# Mutating a nanobody against a deazaflavin-dependent nitroreductase

The target is a deazaflavin-dependent nitroreductase from Actinomycetes, or possibly one domain of it. The site combines the N-terminus, a short helix and an exposed β-strand.

Target sequence: MAYLRIDGKLIVIGSFAGADVNPAWVHNLRANPAAHVEIGTESFDVIARELPPAERDAAFPKITAAAPGFGDYQAKTTRVIPLFELQPTN

Starting nanobody (VHH): QVQLVESGGGLVQAGGSLRLSCAASESIYRFIAMGWFRQAPGPEREFVATIFFGDGMRYYRNSVKGRFTISRDNAKNTVYLQMNNMKPEDTAVYYCAAEAHDEEDPPKEEYYWGQGTQVTVSS

Computed backbone of the complex, before any changes:
């Protein structure tokens, strides 16, 4: 699962392929944060904002409460899993 | 161990359409996501589109919005990229990519890439 709604915000978890290899999709989000998203029947334009460390740390317990497997996953990897807020632009 | 086999590339006139396929050699229930990247002449592969398998979220680079659609057929372990209204700037080698878990405990992320398929759009 790649996204959750947390406190009314759409949060994307940066676990898809090649985060440290150019052109990984995480690298592309950092470089080109404007994107188009489709979820179910909804579609909207967004700007992806990577959460700073303090906000990421604050959000992670809420994410693990909603998706308990992600807490175990982060604990078992040395990579800090980045989080992005997808902010609608329209 | 997992192999991704791309097909559907070729030559198309501007404004035309192509459909790319990426078939996985194993059941995609192990995959978190599959997607497409492309590399034009130049140093970087750029992200094109991703589909996430848990919730079906689709995520597109803005320049292909409304023209490209990513989809999946779980029974065939296949992801598609429908490319409509193609432009010369879409010319690139298109690579399928997948993120999966292995069967370890704890599971480790594994990343797979296809060999690429050439797409050429003539003006």
């Amino acid at each position: 699962m790649a996204y959750l709604r947390i406190d009314g915000k759409l949060i994307v978890i940066g676990s898809f392929a090649g985060a440290d290899v150019n052109p990984a999709w995480v690298h592309n989000l950092r470089a080109n944060p404007a994107a188009h998203v489709e979820i179910g029947t909804e579609s909207f334009d967004v700007i992806a904002r990577e959460l700073p460390p303090a906000e990421r740390d604050a959000a992670f317990p809420k994410i693990t409460a909603a998706a308990p497997g992600f807490g175990d996953y982060q604990a078992k990897t040395t990579r800090v899993i980045p989080l992005f807020e997808l902010q609608p632009t329209n | 161990q997992v192999q991704l086999v791309e097909s559907g590339g070729g030559l198309v006139q501007a404004g035309g359409s192509l459909r790319l396929s990426c078939a996985a050699s194993e059941s995609i229930y192990r995959f978190i996501a599959m997607g497409w990247f492309r590399q034009a002449p130049g140093p970087e592969r750029e992200f094109v589109a991703t589909i996430f398998f848990g919730d079906g979220m689709r995520y597109y680079r803005n320049s292909v919005k409304g023209r490209f659609t990513i989809s999946r057929d779980n029974a065939k372990n296949t992801v598609y990229l429908q490319m409509n209204n193609m432009k010369p700037e879409d010319t690139a080698v298109y690579y399928c990519a997948a993120e999966a878990h292995d069967e370890e405990d704890p599971p480790k992320e594994e990343y797979y890439w296809g060999q690429g398929t050439q797409v050429t759009v003539s003006s």

Numbering is sequential along each chain, not by an antibody scheme. At the outset, nanobody Arg58 and Tyr60 form backbone hydrogen bonds with target Glu38 and His36 in the strand, while framework Phe37 and Phe47 rest on the helix. Each step mutates the best design so far, the parent. All structures and binding effects are model predictions, and experiments might show otherwise.

## Step 1: E109V

The E109V variant is predicted to bind about as well as the parent. In CDR3, Glu109 only grazes target Ser15, and valine only grazes target Ala17, so there is little to lose or gain. The parent stays.

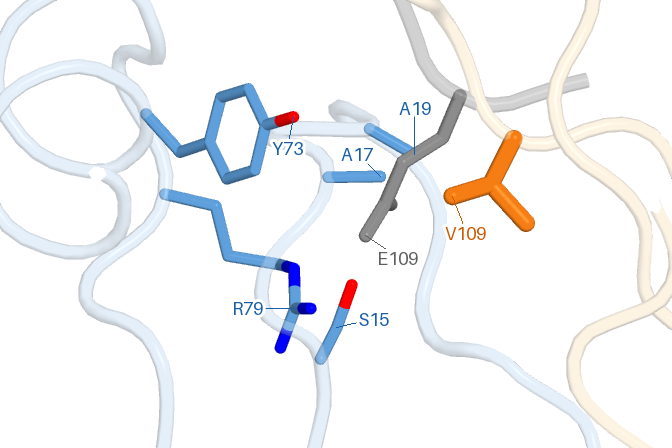
E109V near target Ser15, Ala17 and Ala19, with the old side chain gray, the new one orange and target residues blue. In every panel, a dashed line is a polar contact in that particular model; the discussion ignores those that don't recur across predictions.

## Step 2: R58W/P106L

With R58W/P106L, affinity will probably fall sharply, so both mutations are dropped. CDR2 Arg58 pairs with and packs against target Glu38, and CDR3 Pro106 touches target Lys76. The variant has no reliable pose, and either change could be responsible.

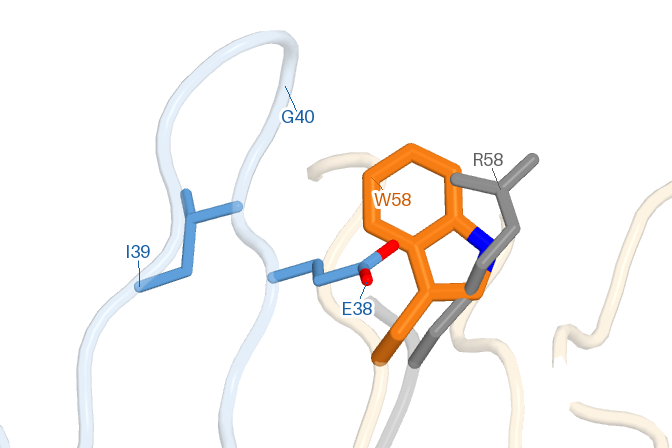
R58W beside target Glu38, Ile39 and Gly40.

## Step 3: E109I

Calculations indicate that E109I is neutral toward complex formation. Isoleucine packs against target Ala19, where glutamate merely brushed Ser15, but this small hydrophobic contact apparently adds little. Glu109 stays.

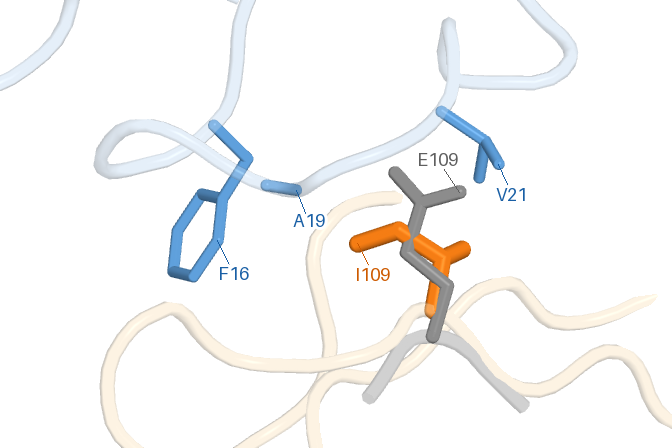
E109I near target Phe16, Ala19 and Val21, with the old binder laid onto the new pose.

## Step 4: F52Y/H101F

In silico, F52Y/H101F should lower affinity, and the pair is discarded. CDR2 Phe52 lies against target Ala2 and Trp25, while CDR3 His101 has no consistent partner. A hydroxyl could be awkward in that nonpolar contact, but with two mutations and no dependable pose, the cause is unresolved.

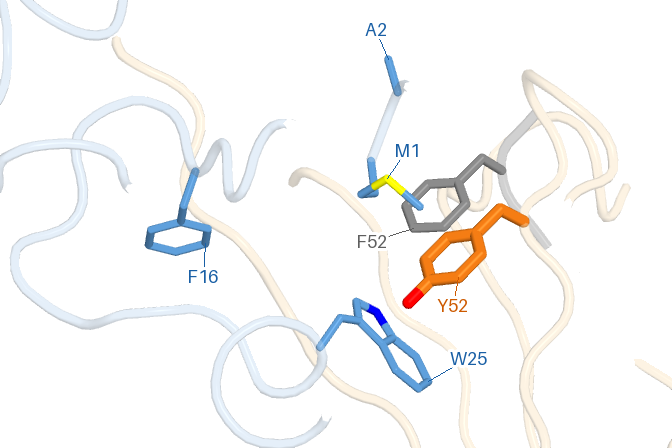
F52Y among target Met1, Ala2, Phe16 and Trp25.

## Step 5: T50S

T50S is likely a wash. CDR2 Thr50 makes no steady contact, and serine just reaches target Met1. Hydrogen bonds appear from nanobody Asp55 to target Tyr3 and from nanobody Glu109 to target Ser15, without a predicted gain. Threonine stays.

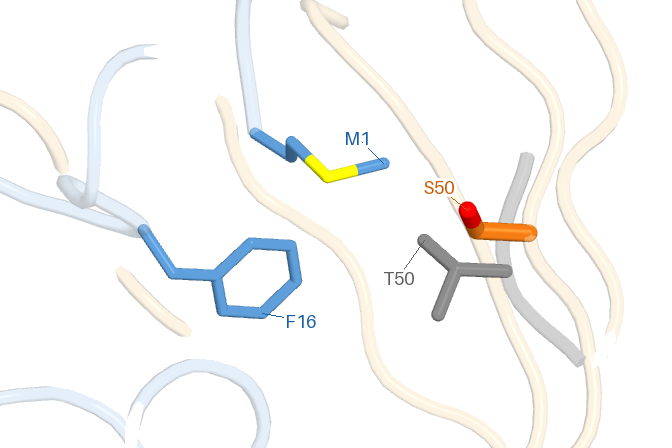
T50S near target Met1 and Phe16.

## Step 6: D55S

The modelled interface with D55S is about as good as the parent's. Serine lies against target Tyr3 just as aspartate does, suggesting that this CDR2 position can do without its charge. The parent is retained.

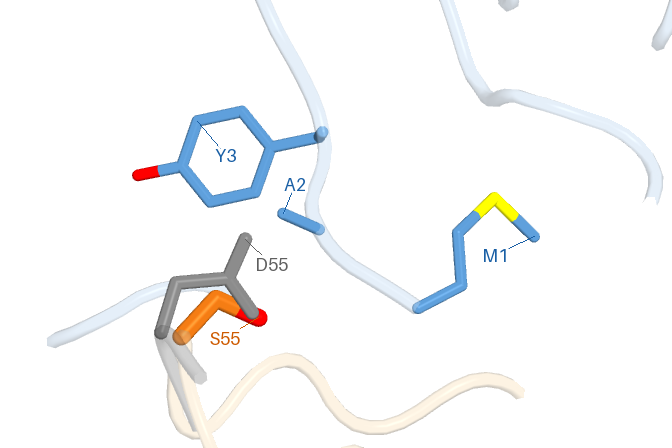
D55S beside target Met1, Ala2 and Tyr3.

## Step 7: D55V

The D55V variant is predicted to be a worse binder and is set aside. No trustworthy pose emerges to compare with aspartate's contact on target Tyr3. Since serine is tolerated, valine's branching or lack of polarity may be the difficulty.

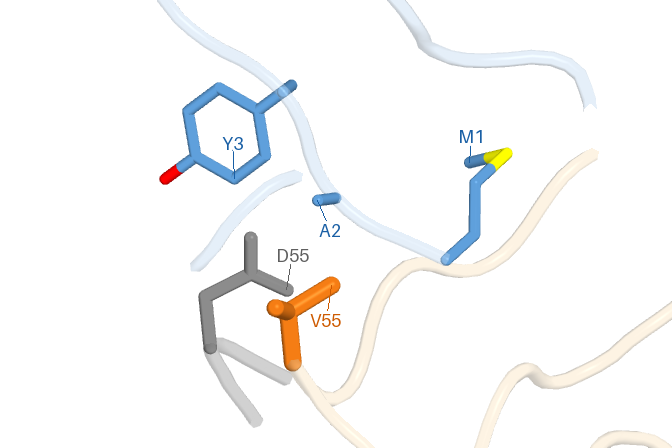
D55V with target Met1, Ala2 and Tyr3.

## Step 8: A33V/K108Q

With A33V/K108Q, affinity will probably increase, and this becomes the parent. Neither CDR1 Ala33 nor CDR3 Lys108 has a steady contact; valine now brushes target Met1, and glutamine target Ala17. Nanobody Phe52 gains packing on target Met1 and Tyr3, and nanobody Asn62 on target Ala35. The benefit may therefore be indirect, and neither mutation can take sole credit.

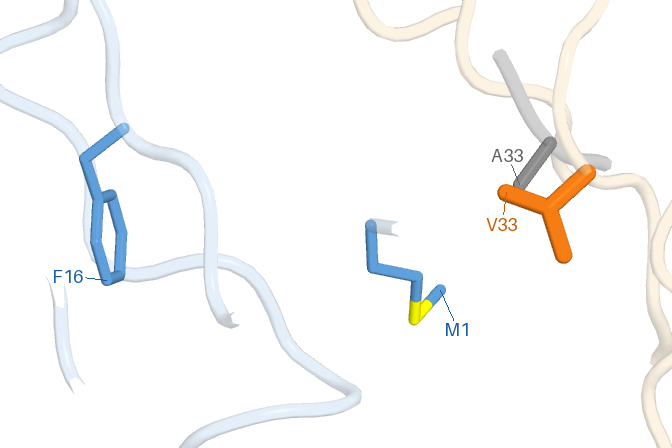
A33V near target Met1 and Phe16.

## Step 9: E99I

Calculations suggest that E99I neither favors nor disfavors the complex. This CDR3 position trades a hydrogen bond to the backbone of target Met1 for packing on target Trp25, perhaps an even exchange. Glu99 remains.

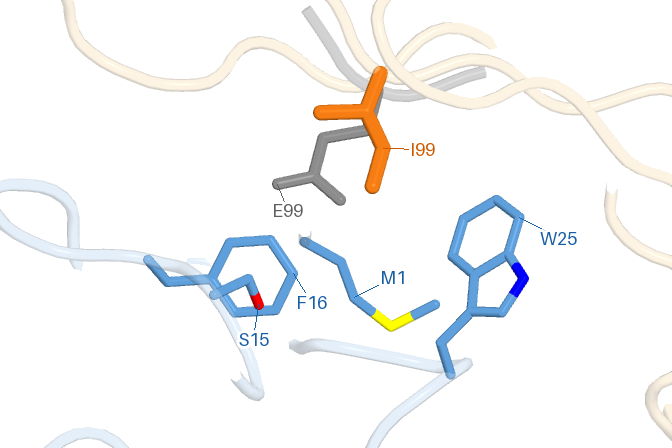
E99I among target Met1, Ser15, Phe16 and Trp25.

## Step 10: D55K

In silico, D55K should weaken binding, so it is not kept. Lysine still packs on target Tyr3 but lacks the hydrogen bond aspartate makes to it in this parent. Nanobody Phe52 also loses target Met1 and Tyr3. Taken with serine and valine, this suggests that position 55 prefers a short polar side chain.

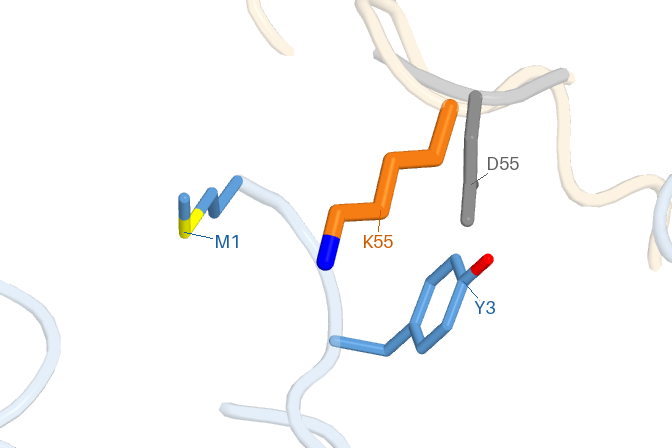
D55K beside target Met1 and Tyr3.

## Step 11: Y59G/H101F

Y59G/H101F is likely a large setback and is dropped. CDR2 Tyr59 covers a hydrophobic patch of target Leu29, Ala35, Val37 and Leu86, whereas His101 only skims target Tyr73. Stripping the ring from that patch is the plausible cause, though H101F is not separated out and the variant's pose is uncertain.

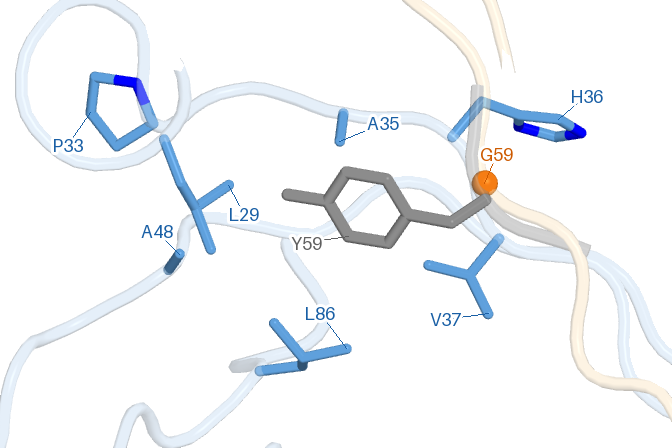
Y59G facing target Leu29, Ala35, Val37 and Leu86.

## Step 12: Y111R

The interface with Y111R is likely on a par with the parent's. CDR3 Tyr111 hydrogen-bonds to the backbone of target Ser15; arginine instead packs on target Ala24 as the pose shifts. Nanobody Phe37 leaves the helix while Phe47 and Tyr59 reach target Asn32, and these changes seem to cancel. Tyrosine stays.

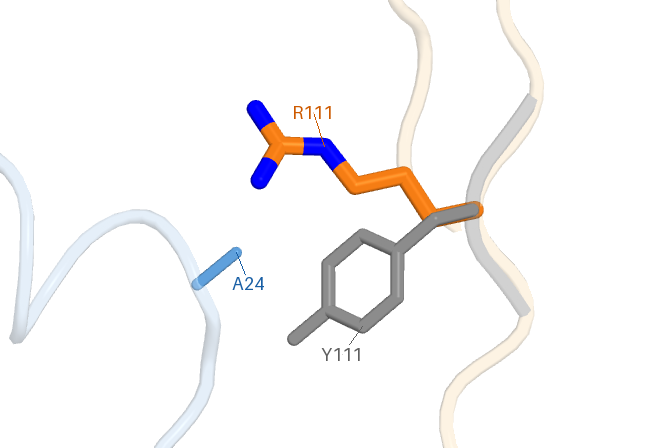
Y111R beside target Ala24, with the old binder laid onto the new pose.

## Step 13: D55W/Y111N

The D55W/Y111N variant is predicted to bind far worse and is discarded. It replaces the nanobody's hydrogen-bonding partners for target Tyr3 and Ser15, and gives no credible pose. Tryptophan would run against the apparent preference for small residues at 55, but Y111N may contribute too.

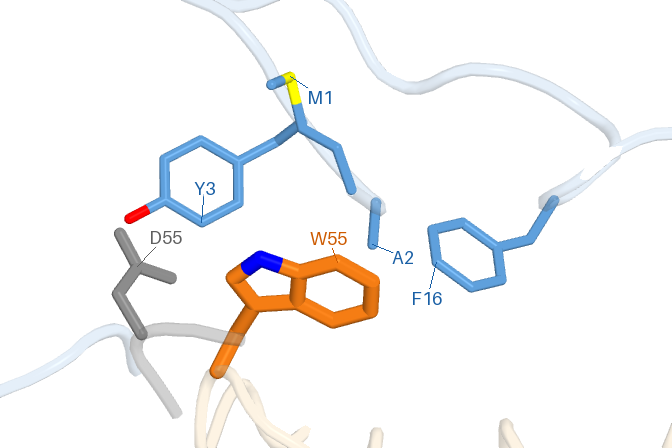
D55W near target Met1, Ala2, Tyr3 and Phe16.

## Step 14: F52V

With F52V, affinity will probably decrease, so Phe52 stays. Its ring spans target Met1, Ala2 and Tyr3, whereas valine scarcely reaches Met1. The smaller side chain presumably cannot cover the same surface, and new nanobody contacts with target Phe16 and Trp25 do not appear to compensate.

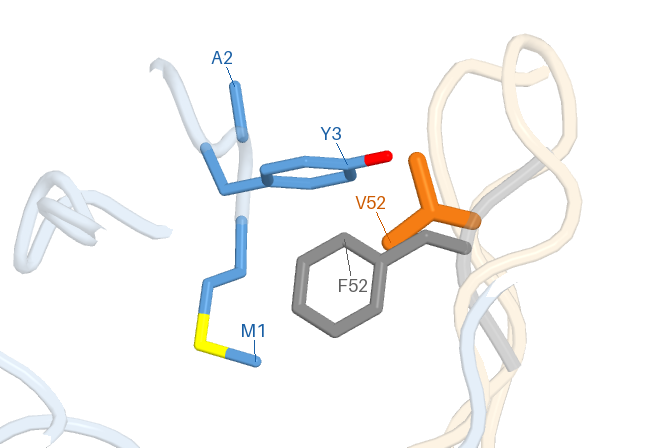
F52V beside target Met1, Ala2 and Tyr3.

## Step 15: E99D

Calculations indicate that E99D favors complex formation, making it the new parent. Glutamate binds the backbone of target Met1; aspartate, one methylene shorter, hydrogen-bonds to the backbone of target Ala24 and Trp25 and packs against both. These residues begin the helix, where free amide groups suit a carboxylate, so helix capping is a reasonable explanation.

The pose shifts too: nanobody Phe37 leaves the helix, Phe52 gains target Trp25, and Phe47 gains target Asn32. Y111R makes similar exchanges with no predicted benefit, which points to the aspartate's own bonds.

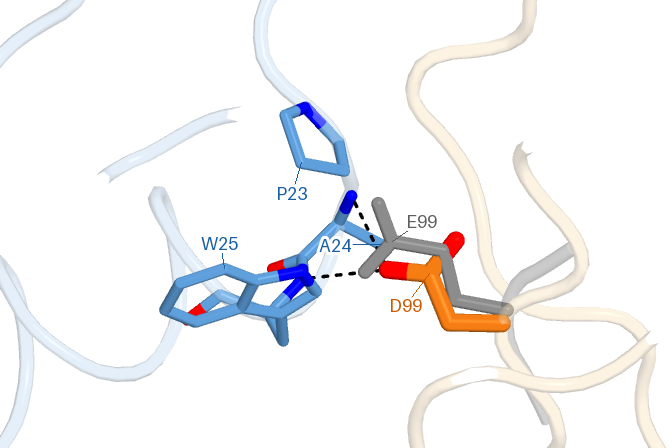
E99D with target Pro23, Ala24 and Trp25, the old binder laid onto the new pose.

## Step 16: H101Y

In silico, H101Y should raise affinity, and it is carried forward. His101 now packs on target Phe16; tyrosine keeps that contact and adds target Ala17, while nanobody Glu109 gains target Asn22. The larger ring probably covers this nonpolar stretch of loop more fully.

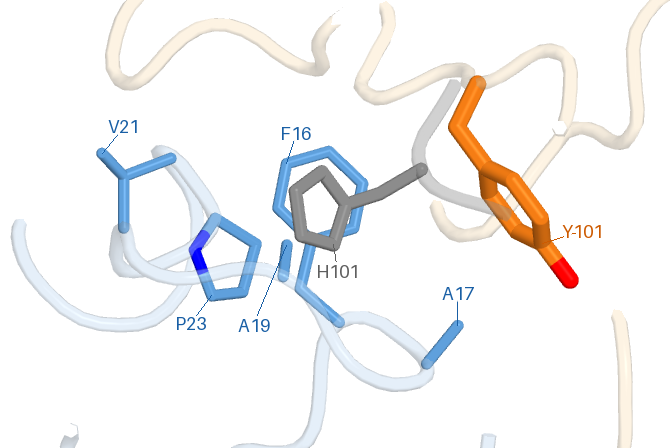
H101Y near target Phe16, Ala17, Ala19, Val21 and Pro23.

## Step 17: Q108V

Q108V is likely a major setback, so glutamine stays. Gln108 lightly touches target Phe16, Val21 and Asn22, and valine grazes Gly18 and Tyr73 instead. Such faint contacts hardly explain the result. The pose moves, however, costing nanobody Ile32 its packing on target Phe16 and nanobody Asp55 its bond to the backbone of target Tyr3. A β-branched residue may alter how CDR3 folds.

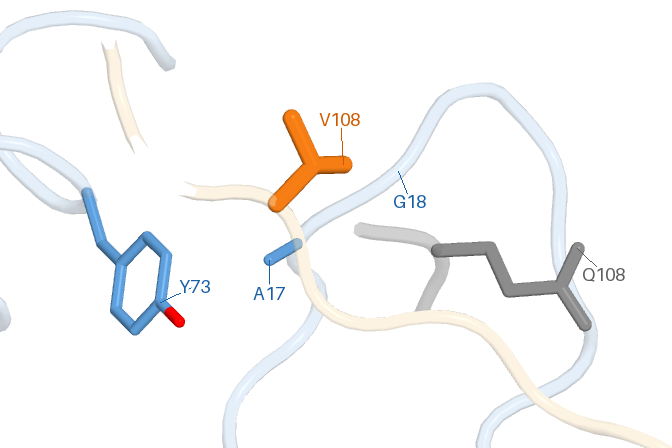
Q108V near target Ala17, Gly18 and Tyr73, with the old binder laid onto the new pose.

## Step 18: Y101F/Y111N

The interface with Y101F/Y111N is likely far worse than the parent's, and neither mutation is kept. Position 101 moves from target Phe16 and Ala17 to Phe70, while position 111 gives up target Ala24 and just brushes Pro23. In the shifted pose, nanobody Phe52 also loses target Trp25. Either the missing hydroxyl at 101 or the missing ring at 111 could be responsible.

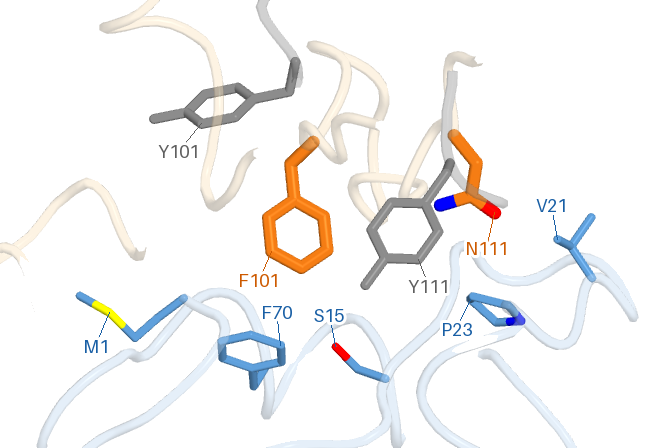
Y101F/Y111N near target Val21, Pro23 and Phe70, with the old binder laid onto the new pose.

## The resulting design

The best design is A33V/E99D/H101Y/K108Q, from step 16. It is predicted to bind far better than the starting nanobody, with a confidently modelled interface.

Final sequence: QVQLVESGGGLVQAGGSLRLSCAASESIYRFIVMGWFRQAPGPEREFVATIFFGDGMRYYRNSVKGRFTISRDNAKNTVYLQMNNMKPEDTAVYYCAADAYDEEDPPQEEYYWGQGTQVTVSS

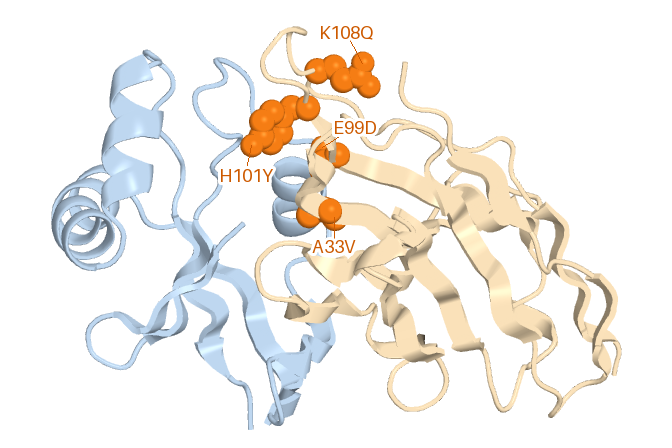
The final complex, with the target pale blue, the binder pale orange and side chains that differ from the start as orange spheres.

## What this target wants

The predictions favor a binder that pairs with the exposed strand and covers the nonpolar surface beside it. Nanobody Arg58 and Tyr60 hydrogen-bond to the backbone of target Glu38 and His36, with salt bridges from Arg58 to Glu38 and from nanobody Lys65 to target Asp45. Nanobody Tyr59 covers target Leu29, Ala35 and Val37. These roles rest mainly on modelled contacts, since none of these positions is mutated alone.

Single mutations support a large hydrophobic ring at nanobody position 52, which joins Val33 on target Trp25, and a short polar residue at 55 against target Tyr3. In CDR3, the predictions favor aspartate at 99 for the start of the target helix, tyrosine at 101 over target Phe16 and Ala17, and glutamine over valine at 108.

They argue against shrinking Phe52, placing valine or lysine at 55 and, less certainly, removing the rings at 59 or 111. Hydrophobic replacements at 99 and 109 bring no predicted gain in the parents tested.